# Mutating a nanobody against a bacterial response regulator domain

The target is a response regulatory domain-containing protein from bacteria.

Target sequence: MEKILAIDDEEDILNLIRDILSAEGFEVETSLSAEYGITLLERYSPDLILLDLMLPGMDGWEFLRIIKSDDRFKDVPVILLTCRGELRDKVLGLESGAADYITKPFTPDGLIQRIRTLLKEKEDGQNR

Starting nanobody, numbered sequentially like the target: EVQLVESGGGLVQAGGSLRLSCVASGISSDLNNMAWYRQPPGNERDWVATITSLGAYYADSVKGRFTVSRDNAKNTLYLQMNSLEPEDTATYYCWDILRQIWGQGTLVTVSS

Predicted complex (target, then binder):
């Protein structure tokens, strides 16, 4: 069972993500903050992280930098959740370390497809 | 029943240093997952630093100048603040991440 960590400060978004992904057979942990998300990594080894960029406190860019600079977590693919499509060039054109992005609001099928694509690519890359 | 009390704030000149303390009391004394925040006058609380079993993490604005640490035997979280700038003026709060408990705050004023 593949494991997802979702970090977003909007509880309704996390509930929606959990409902969608649990129905697809994923194990899902959610966090309302980046800080709490880090504490979950002490005991939860996600195969993929969904990360809202616009978080109070430690924001999504800070969280992404922390994760990608840590050998324990740098290979975990991160999909950024963003409200603004204009950030696409920053995500894709900058060396941010994110694997993909999803614009909010998102459809269930769109979310599932992006996750499954990255998990398949990760699995194929590990054939080295 | 768990309470967090910050201390060590005060007035300091730019370039100076302060060490803040956050003492925990109550049933649980483990400070394994803690954070420092600050609230500049008239603004929202900003994240400063987080310490967990995985390591210590800092906002870009304080990296290299501030150090978070803890002494679990004394139930105390510390924030060492060096090379203080006027922009560091704020009320500083400690935050217990898992218990979701804020301290009362300690005021730091950095004069030019």
């Amino acid at each position: 069972m593949e494991k997802i960590l979702a970090i977003d400060d909007e509880e309704d978004i996390l509930n929606l993500i959990r409902d969608i992904l649990s129905a697809e057979g994923f194990e899902v942990e959610t966090s309302l903050s980046a800080e709490y998300g880090i504490t979950l990594l002490e005991r939860y080894s996600p195969d993929l992280i969904l990360l809202d960029l616009m978080l109070p406190g430690m924001d999504g860019w800070e969280f992404l930098r922390i994760i990608k600079s840590d050998d324990r977590f740098k290979d975990v693919p991160v999909i950024l959740l963003t409200c603004r499509g204009e950030l696409r060039d920053k995500v894709l054109g900058l060396e941010s370390g994110a694997a993909d992005y999803i614009t909010k609001p998102f459809t269930p099928d769109g979310l599932i497809q992006r996750i499954r694509t990255l998990l398949k690519e990760k699995e194929d890359g590990q054939n080295r | 029943e768990v309470q967090l009390v910050e201390s060590g704030g005060g007035l300091v000149q730019a370039g100076g240093s302060l060490r803040l303390s956050c003492v925990a009391s109550g049933i649980s004394s483990d400070l394994n997952n803690m954070a420092w925040y600050r609230q500049p006058p008239g603004n929202e609380r900003d994240w400063v630093a987080t310490i967990t079993s995985l390591g210590a993490y800092y906002a870009d604005s304080v990296k290299g100048r501030f150090t978070v640490s803890r002494d679990n035997a004394k139930n105390t979280l510390y924030l060492q603040m060096n090379s203080l700038e006027p922009e560091d003026t704020a009320t500083y709060y400690c935050w217990d991440i898992l218990r979701q408990i804020w301290g009362q705050g300690t005021l730091v004023t950095v004069s030019s």

Every structure and outcome here reflects how a prediction model sees the interface, and none comes from an experiment.

## 1. L54→M + L98→G

We begin with the starting nanobody as our reference and make L54→M in CDR2 + L98→G in CDR3. The result is a large predicted loss. Methionine still touches the target's L41, E42, R72 and F73, but the backbone hydrogen bond that L54 makes to R72 disappears. Glycine, having no side chain, gives up the contacts of L98 with the target's Y36 and T39. Either change could be costly, and we keep neither.

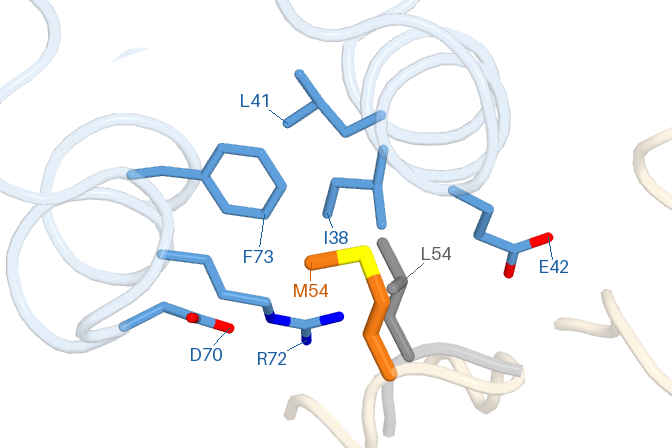
L54→M beside target L41, E42, R72 and F73, with the old side chain in gray, the new one in orange and target residues in blue. The close-ups each come from a single predicted structure, whose polar contacts are dashed; some don't hold up in repeat predictions, and the text doesn't count them.

## 2. T52→R + L54→E

Next come two mutations in CDR2, T52→R + L54→E, and computed binding goes down sharply. The model cannot place this variant with confidence, so we have only the old contacts to reason from. T52 lies against the target's I38, where a long, charged arginine may not fit. Glutamate at 54 would bring a negative charge next to the target's E42 and the nonpolar L41 and F73.

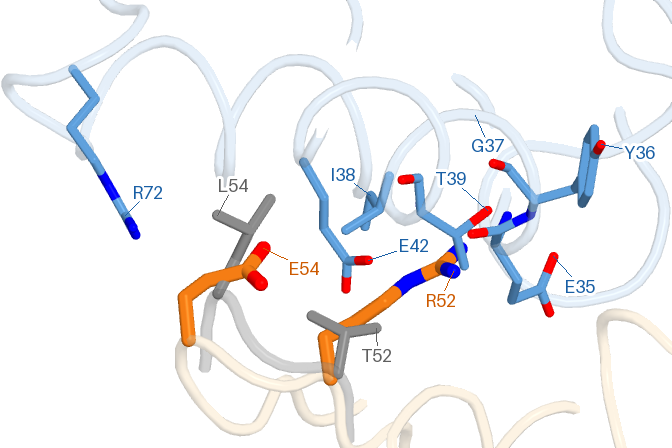
T52→R + L54→E overlaid on the reference pose, near target I38, E42 and R72.

## 3. S53→G + L98→V

With S53→G in CDR2 + L98→V in CDR3, the variant comes out ahead in the prediction. Serine hydrogen-bonds to the target's E42 through both backbone and side chain, and glycine keeps just the backbone bond. Valine stays against the target's Y36 but lets go of T39.

So the contacts alone don't explain the gain. Perhaps glycine allows a more comfortable turn in the loop, though we can't separate its effect from valine's. This variant becomes the reference.

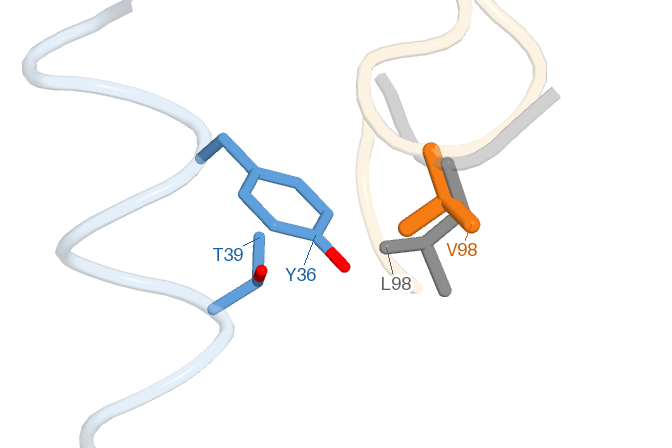
L98→V next to target Y36 and T39.

## 4. Y57→E + V98→T

Y57→E in CDR2 + V98→T in CDR3 is predicted to weaken binding greatly. The binder's Y57 covers the target's I38 and I66, while glutamate reaches only I66. Threonine is about the size of valine but more polar, and it loses steady contact with the target's Y36. The binder's L54 also comes away from the target's R72. A likely reading is that both mutations remove nonpolar surface the interface uses.

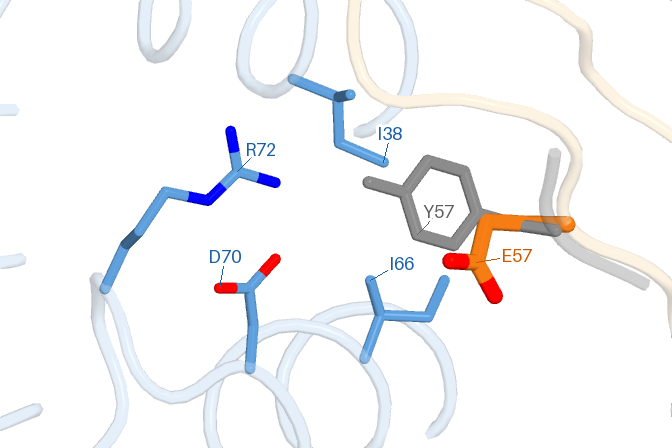
Y57→E among target I38, I66, D70 and R72.

## 5. N33→F + L54→M

This round pairs N33→F in CDR1 with L54→M in CDR2, and the variant falls far behind in the prediction. No reliable complex emerges. In the reference, N33 rests on the target's T39, where a phenyl ring may be too bulky. L54 sits among the target's I38, L41, E42, R72 and F73. Methionine there has now featured in two large losses, each time with a different partner, which is suggestive without being conclusive.

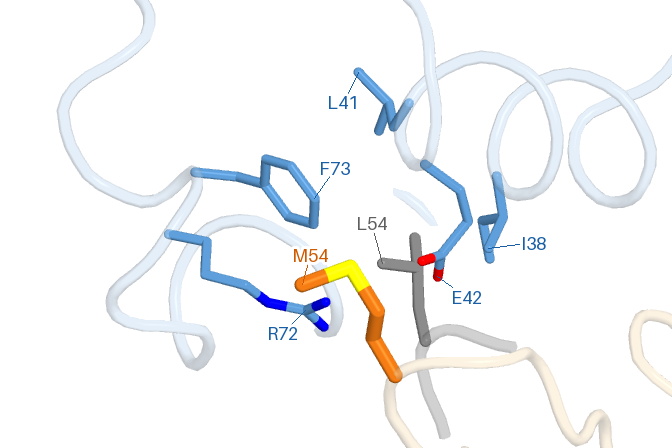
L54→M with target I38, L41, E42, R72 and F73.

## 6. G53→S + V98→M

Now G53→S restores the original serine in CDR2, and V98→M lengthens the side chain in CDR3. Computed binding goes down. Yet serine recovers its side-chain hydrogen bond to the target's E42, and methionine touches T39 as well as Y36. Added contacts evidently need not help. The cost may lie in constraining the loop or in ordering a flexible methionine, and we stay with G53 and V98.

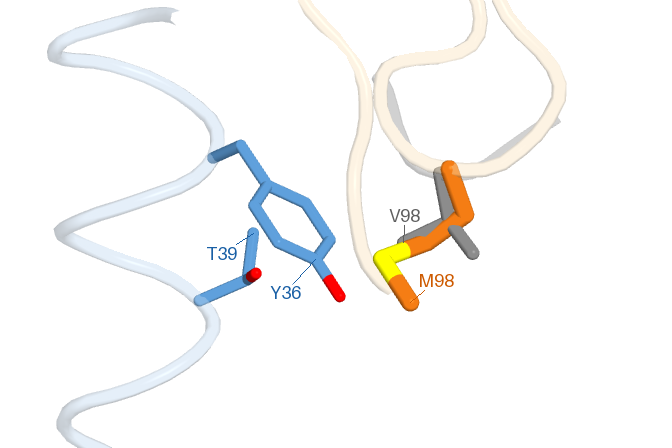
V98→M beside target Y36 and T39.

## 7. L54→H + I97→L

For L54→H in CDR2 + I97→L in CDR3, we get a heavy predicted loss. The binding arrangement becomes uncertain. Histidine would put a polar ring where leucine meets the target's I38, L41 and F73. I97 lies across the target's E35, Y36 and T39 on the same helix as I38, and leucine would move its branch point outward. Either could spoil the fit.

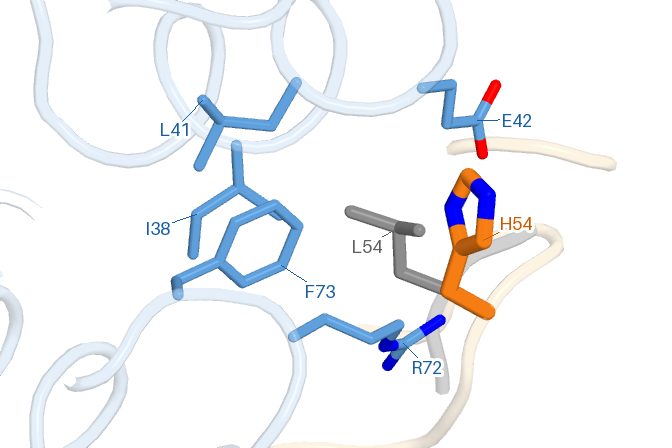
L54→H overlaid on the reference pose, among target I38, L41, E42, R72 and F73.

## 8. Y57→K + V98→A

Computed binding drops steeply with Y57→K in CDR2 + V98→A in CDR3. The model offers no dependable placement. Lysine would replace the ring covering the target's I38 and I66 with a flexible, charged chain, and alanine would leave less to meet the target's Y36. Both charges have now appeared at binder position 57 in losing pairs, consistent with a preference for a nonpolar surface.

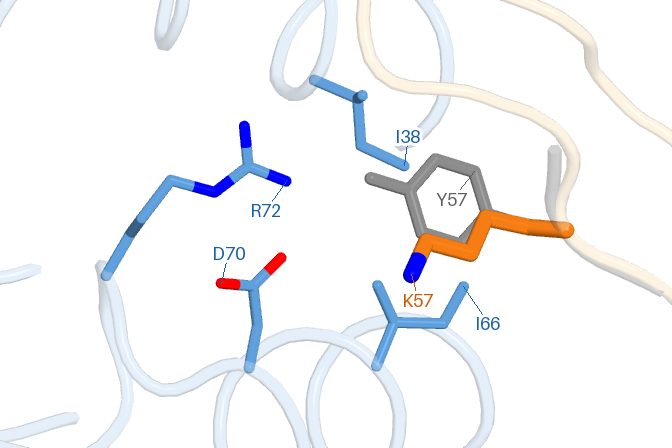
Y57→K overlaid on the reference pose, near target I38, I66, D70 and R72.

## 9. I97→V

Here is a single mutation, I97→V in CDR3, and it comes out behind in the prediction. Valine, one carbon shorter, keeps the target's E35 and Y36 but no longer reaches T39. Elsewhere in the binder, W47 picks up the target's E35 and L54 slips off I38. This time we can assign the loss to one position, and isoleucine's extra reach toward T39 is a plausible reason.

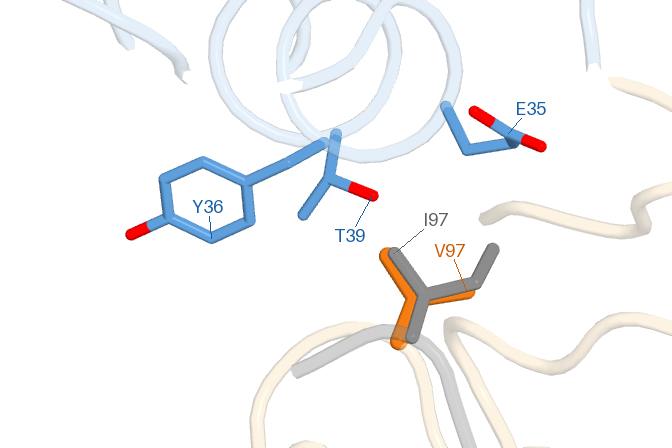
I97→V against target E35, Y36 and T39.

## 10. Y57→P + I97→T

Combining Y57→P in CDR2 with I97→T in CDR3 brings a large predicted loss. The model is unsure where the nanobody sits. Proline removes the ring over the target's I38 and I66 and may distort the binder's backbone. Threonine is as short as the valine we just saw, and it also brings a hydroxyl to the spot where isoleucine meets the target's Y36.

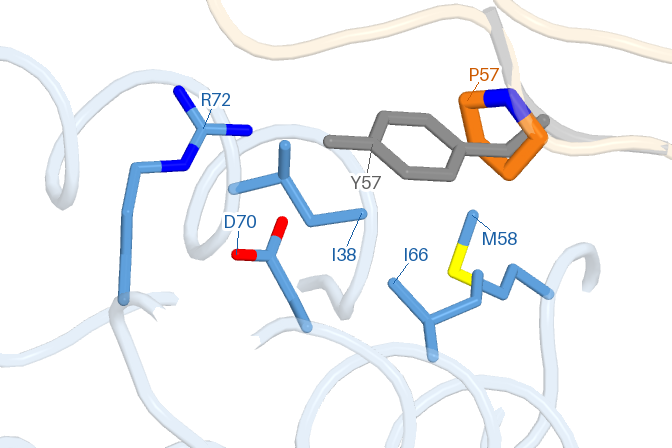
Y57→P overlaid on the reference pose, near target I38, M58 and I66.

## 11. L54→W + V98→I

Both side chains grow in L54→W + V98→I, in CDR2 and CDR3 respectively, and the variant is predicted to bind much more weakly. Tryptophan keeps the target's L41, E42, R72 and F73, but loses I38 and the backbone hydrogen bond to R72. The binder's Y57 loses I38 too, while isoleucine at 98 adds the target's T39 to Y36. One interpretation is that the big indole pushes CDR2 away from I38, although the pairing leaves that unproven.

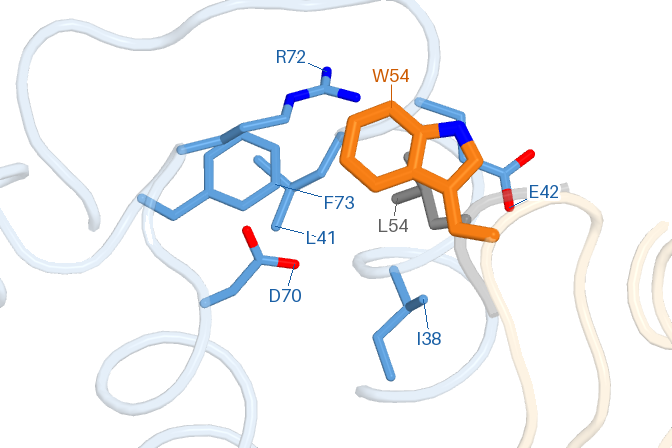
L54→W among target I38, L41, E42, R72 and F73.

## 12. Y57→E + I97→G

Y57→E in CDR2 + I97→G in CDR3 lands far behind the reference in the prediction. There is no trustworthy structure to inspect. We saw glutamate at 57 fail to reach the target's I38 in round 4, and glycine removes the entire side chain that spans the target's E35, Y36 and T39. Two nonpolar supports are probably lost at once.

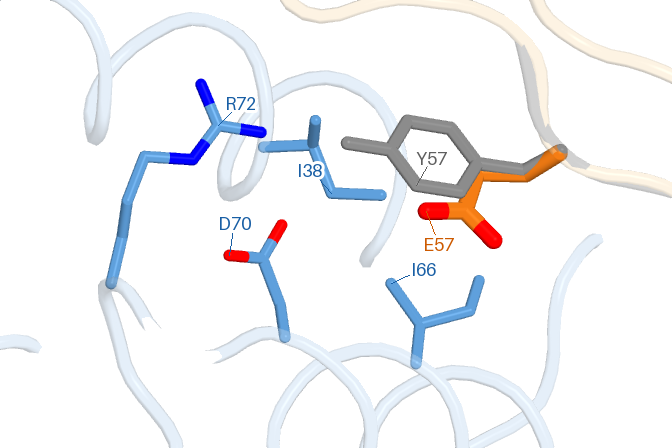
Y57→E overlaid on the reference pose, beside target I38, I66, D70 and R72.

## 13. A56→T + Y57→F

Two neighbors in CDR2 change together, A56→T + Y57→F, and computed binding goes up. Position 56 has no steady target contact before or after. Phenylalanine keeps the target's I38 and I66 while shedding tyrosine's hydroxyl, which may suit those nonpolar side chains, though threonine could contribute through the loop's shape.

Other contacts shift as well. The binder's T50 now meets the target's M58, and W95 meets E35. Meanwhile, binder L54 stops leaning on target R72, and the salt bridge from binder D60 to target R65 opens. We carry both mutations forward in the new reference.

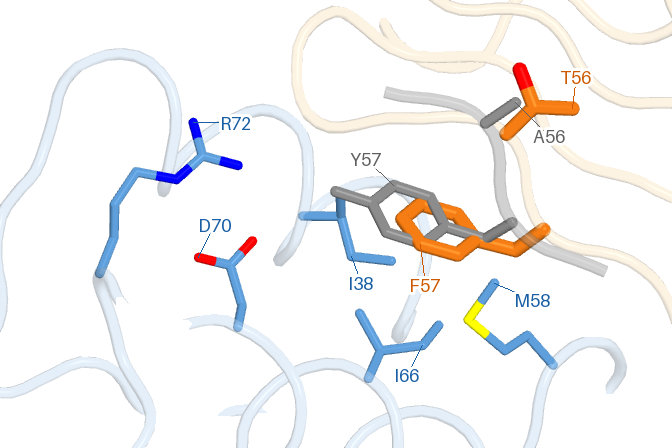
A56→T + Y57→F near target I38, M58 and I66.

## 14. I97→L

On its own, I97→L in CDR3 gives a large predicted loss. Leucine holds the target's E35 and T39 but misses Y36. The newly acquired contacts of binder T50 and W95 vanish, as does that of binder Y37 with target G57. The L54 contact with target R72 and the D60 salt bridge with target R65 return, without compensating. Leucine and isoleucine have the same atoms, so shape appears to be what matters here.

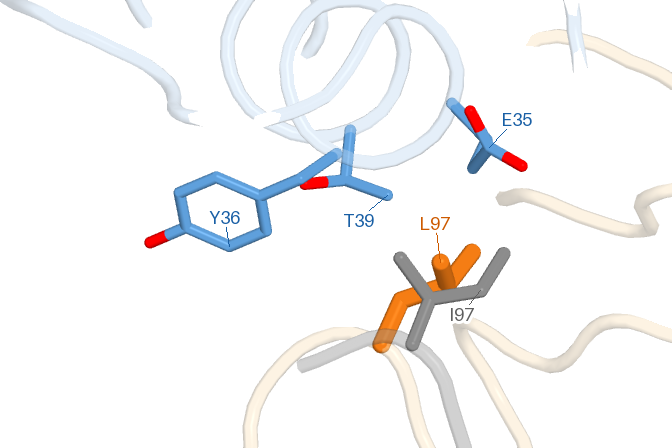
I97→L against target E35, Y36 and T39.

## 15. T52→N + I97→H

T52→N in CDR2 + I97→H in CDR3 is predicted to weaken binding severely. The model fails to settle on a convincing complex. Asparagine would give up threonine's methyl group beside the target's I38. Histidine would put a flat, polar ring across the target's E35, Y36 and T39, at a site that seems sensitive even to conservative swaps.

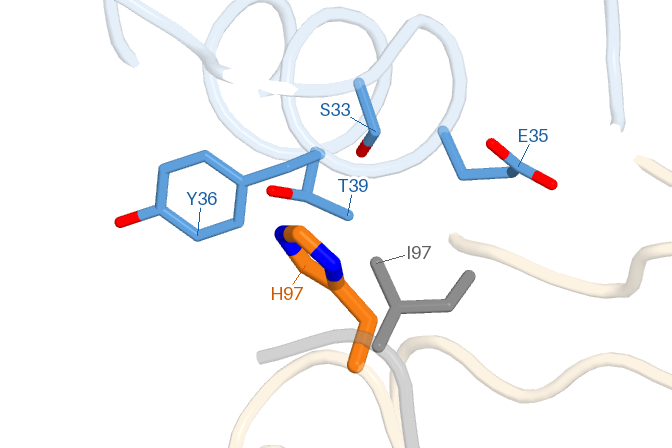
I97→H overlaid on the reference pose, near target E35, Y36 and T39.

## 16. G53→N + L54→R

At adjacent CDR2 positions, G53→N + L54→R sends computed binding far down. Again the placement is unreliable. G53 reaches the target's E42 through its backbone, and asparagine might disturb that geometry. Arginine at 54 could in principle pair with E42, but it would also bring a charge against the target's I38, L41 and F73, close to the like-charged R72.

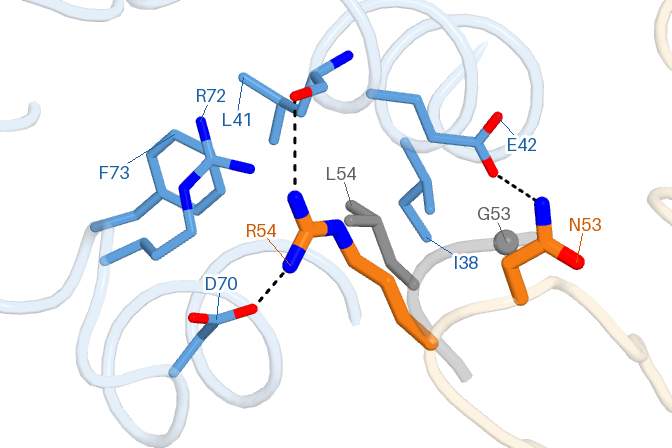
G53→N + L54→R near target I38, L41, E42, R72 and F73.

## 17. T50→W

The single mutation T50→W in CDR2 puts the variant far behind in the prediction. Threonine touches the target's M58 in the reference, and with tryptophan the model finds no convincing way to seat the nanobody. Position 50 sits among the binder's other contact residues, so the simplest inference is that an indole has too little room there.

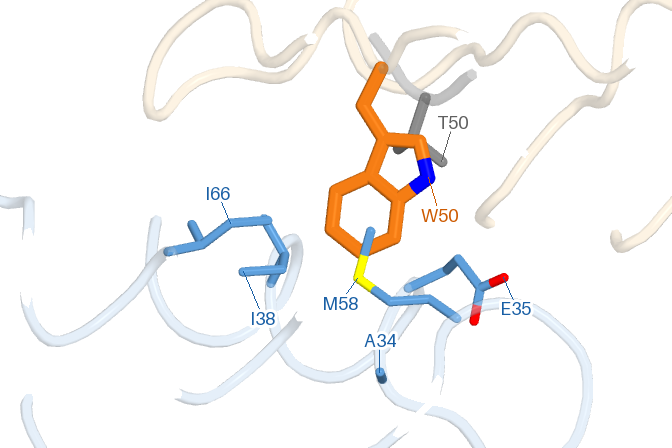
T50→W among target A34, E35, I38, M58 and I66.

## 18. Q100→D

Q100→D in CDR3 yields a predicted gain. Neither glutamine nor aspartate has steady contact with the target, so the contacts offer no explanation. An indirect effect on the conformation of CDR3, which carries I97 and V98, is possible. We keep the mutation.

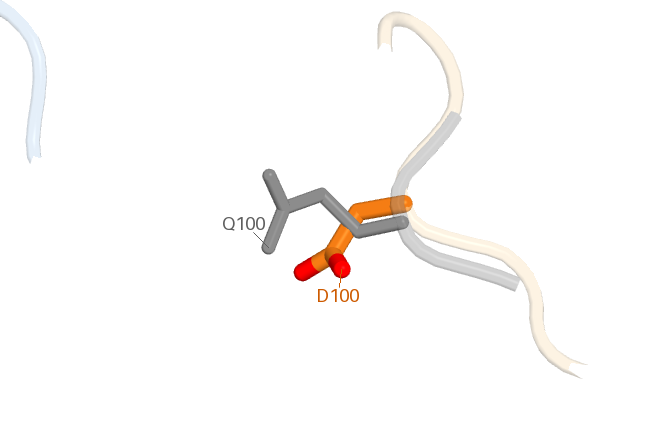
Q100→D, with no target residue close enough to be drawn.

## What this target wants from a binder

The best design overall is the one from round 18, carrying S53→G + A56→T + Y57→F + L98→V + Q100→D. It comes out far ahead of the start in the prediction, with a confidently modelled interface.

Final sequence: EVQLVESGGGLVQAGGSLRLSCVASGISSDLNNMAWYRQPPGNERDWVATITGLGTFYADSVKGRFTVSRDNAKNTLYLQMNSLEPEDTATYYCWDIVRDIWGQGTLVTVSS

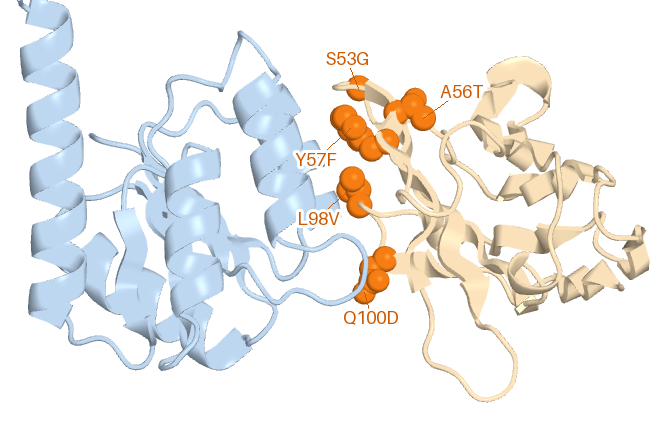
The whole final complex, with the target in pale blue, the binder in pale orange and side chains that differ from the start as orange spheres.

The predictions favor closely fitted, mostly nonpolar side chains along the target's helix from E35 to E42. The clearest case is binder position 97, where isoleucine spans the target's E35, Y36 and T39, and both valine and leucine lose when tried alone. Beside it, a compact valine at 98 meets Y36 and, in the final model, T39.

In CDR2, they favor leucine at 54 against the target's I38, L41, E42 and F73, and an aromatic ring at 57, phenylalanine in the best design, over I38 and I66. Small residues suit the rest: threonine at 50 against the target's E35 and M58, threonine at 52 against I38, and glycine at 53 with its backbone bond to E42. Apart from position 50, these preferences rest on paired mutations and are less certain.

Binder N33 on target T39 and W95 on E35 add to the interface. So do the framework's Y37, hydrogen-bonded to target E35, and W47, against target G57, M58 and E62. Those last three binder residues are never varied. T56 and D100 accompany predicted gains without steadily touching the target.

The predictions argue against bulk at 50, any of the tested replacements for I97 or L54, and charge or proline at 57. They also give no reason to chase contacts for their own sake, since the best design does without the starting side-chain hydrogen bond to the target's E42 and the salt bridge to R65.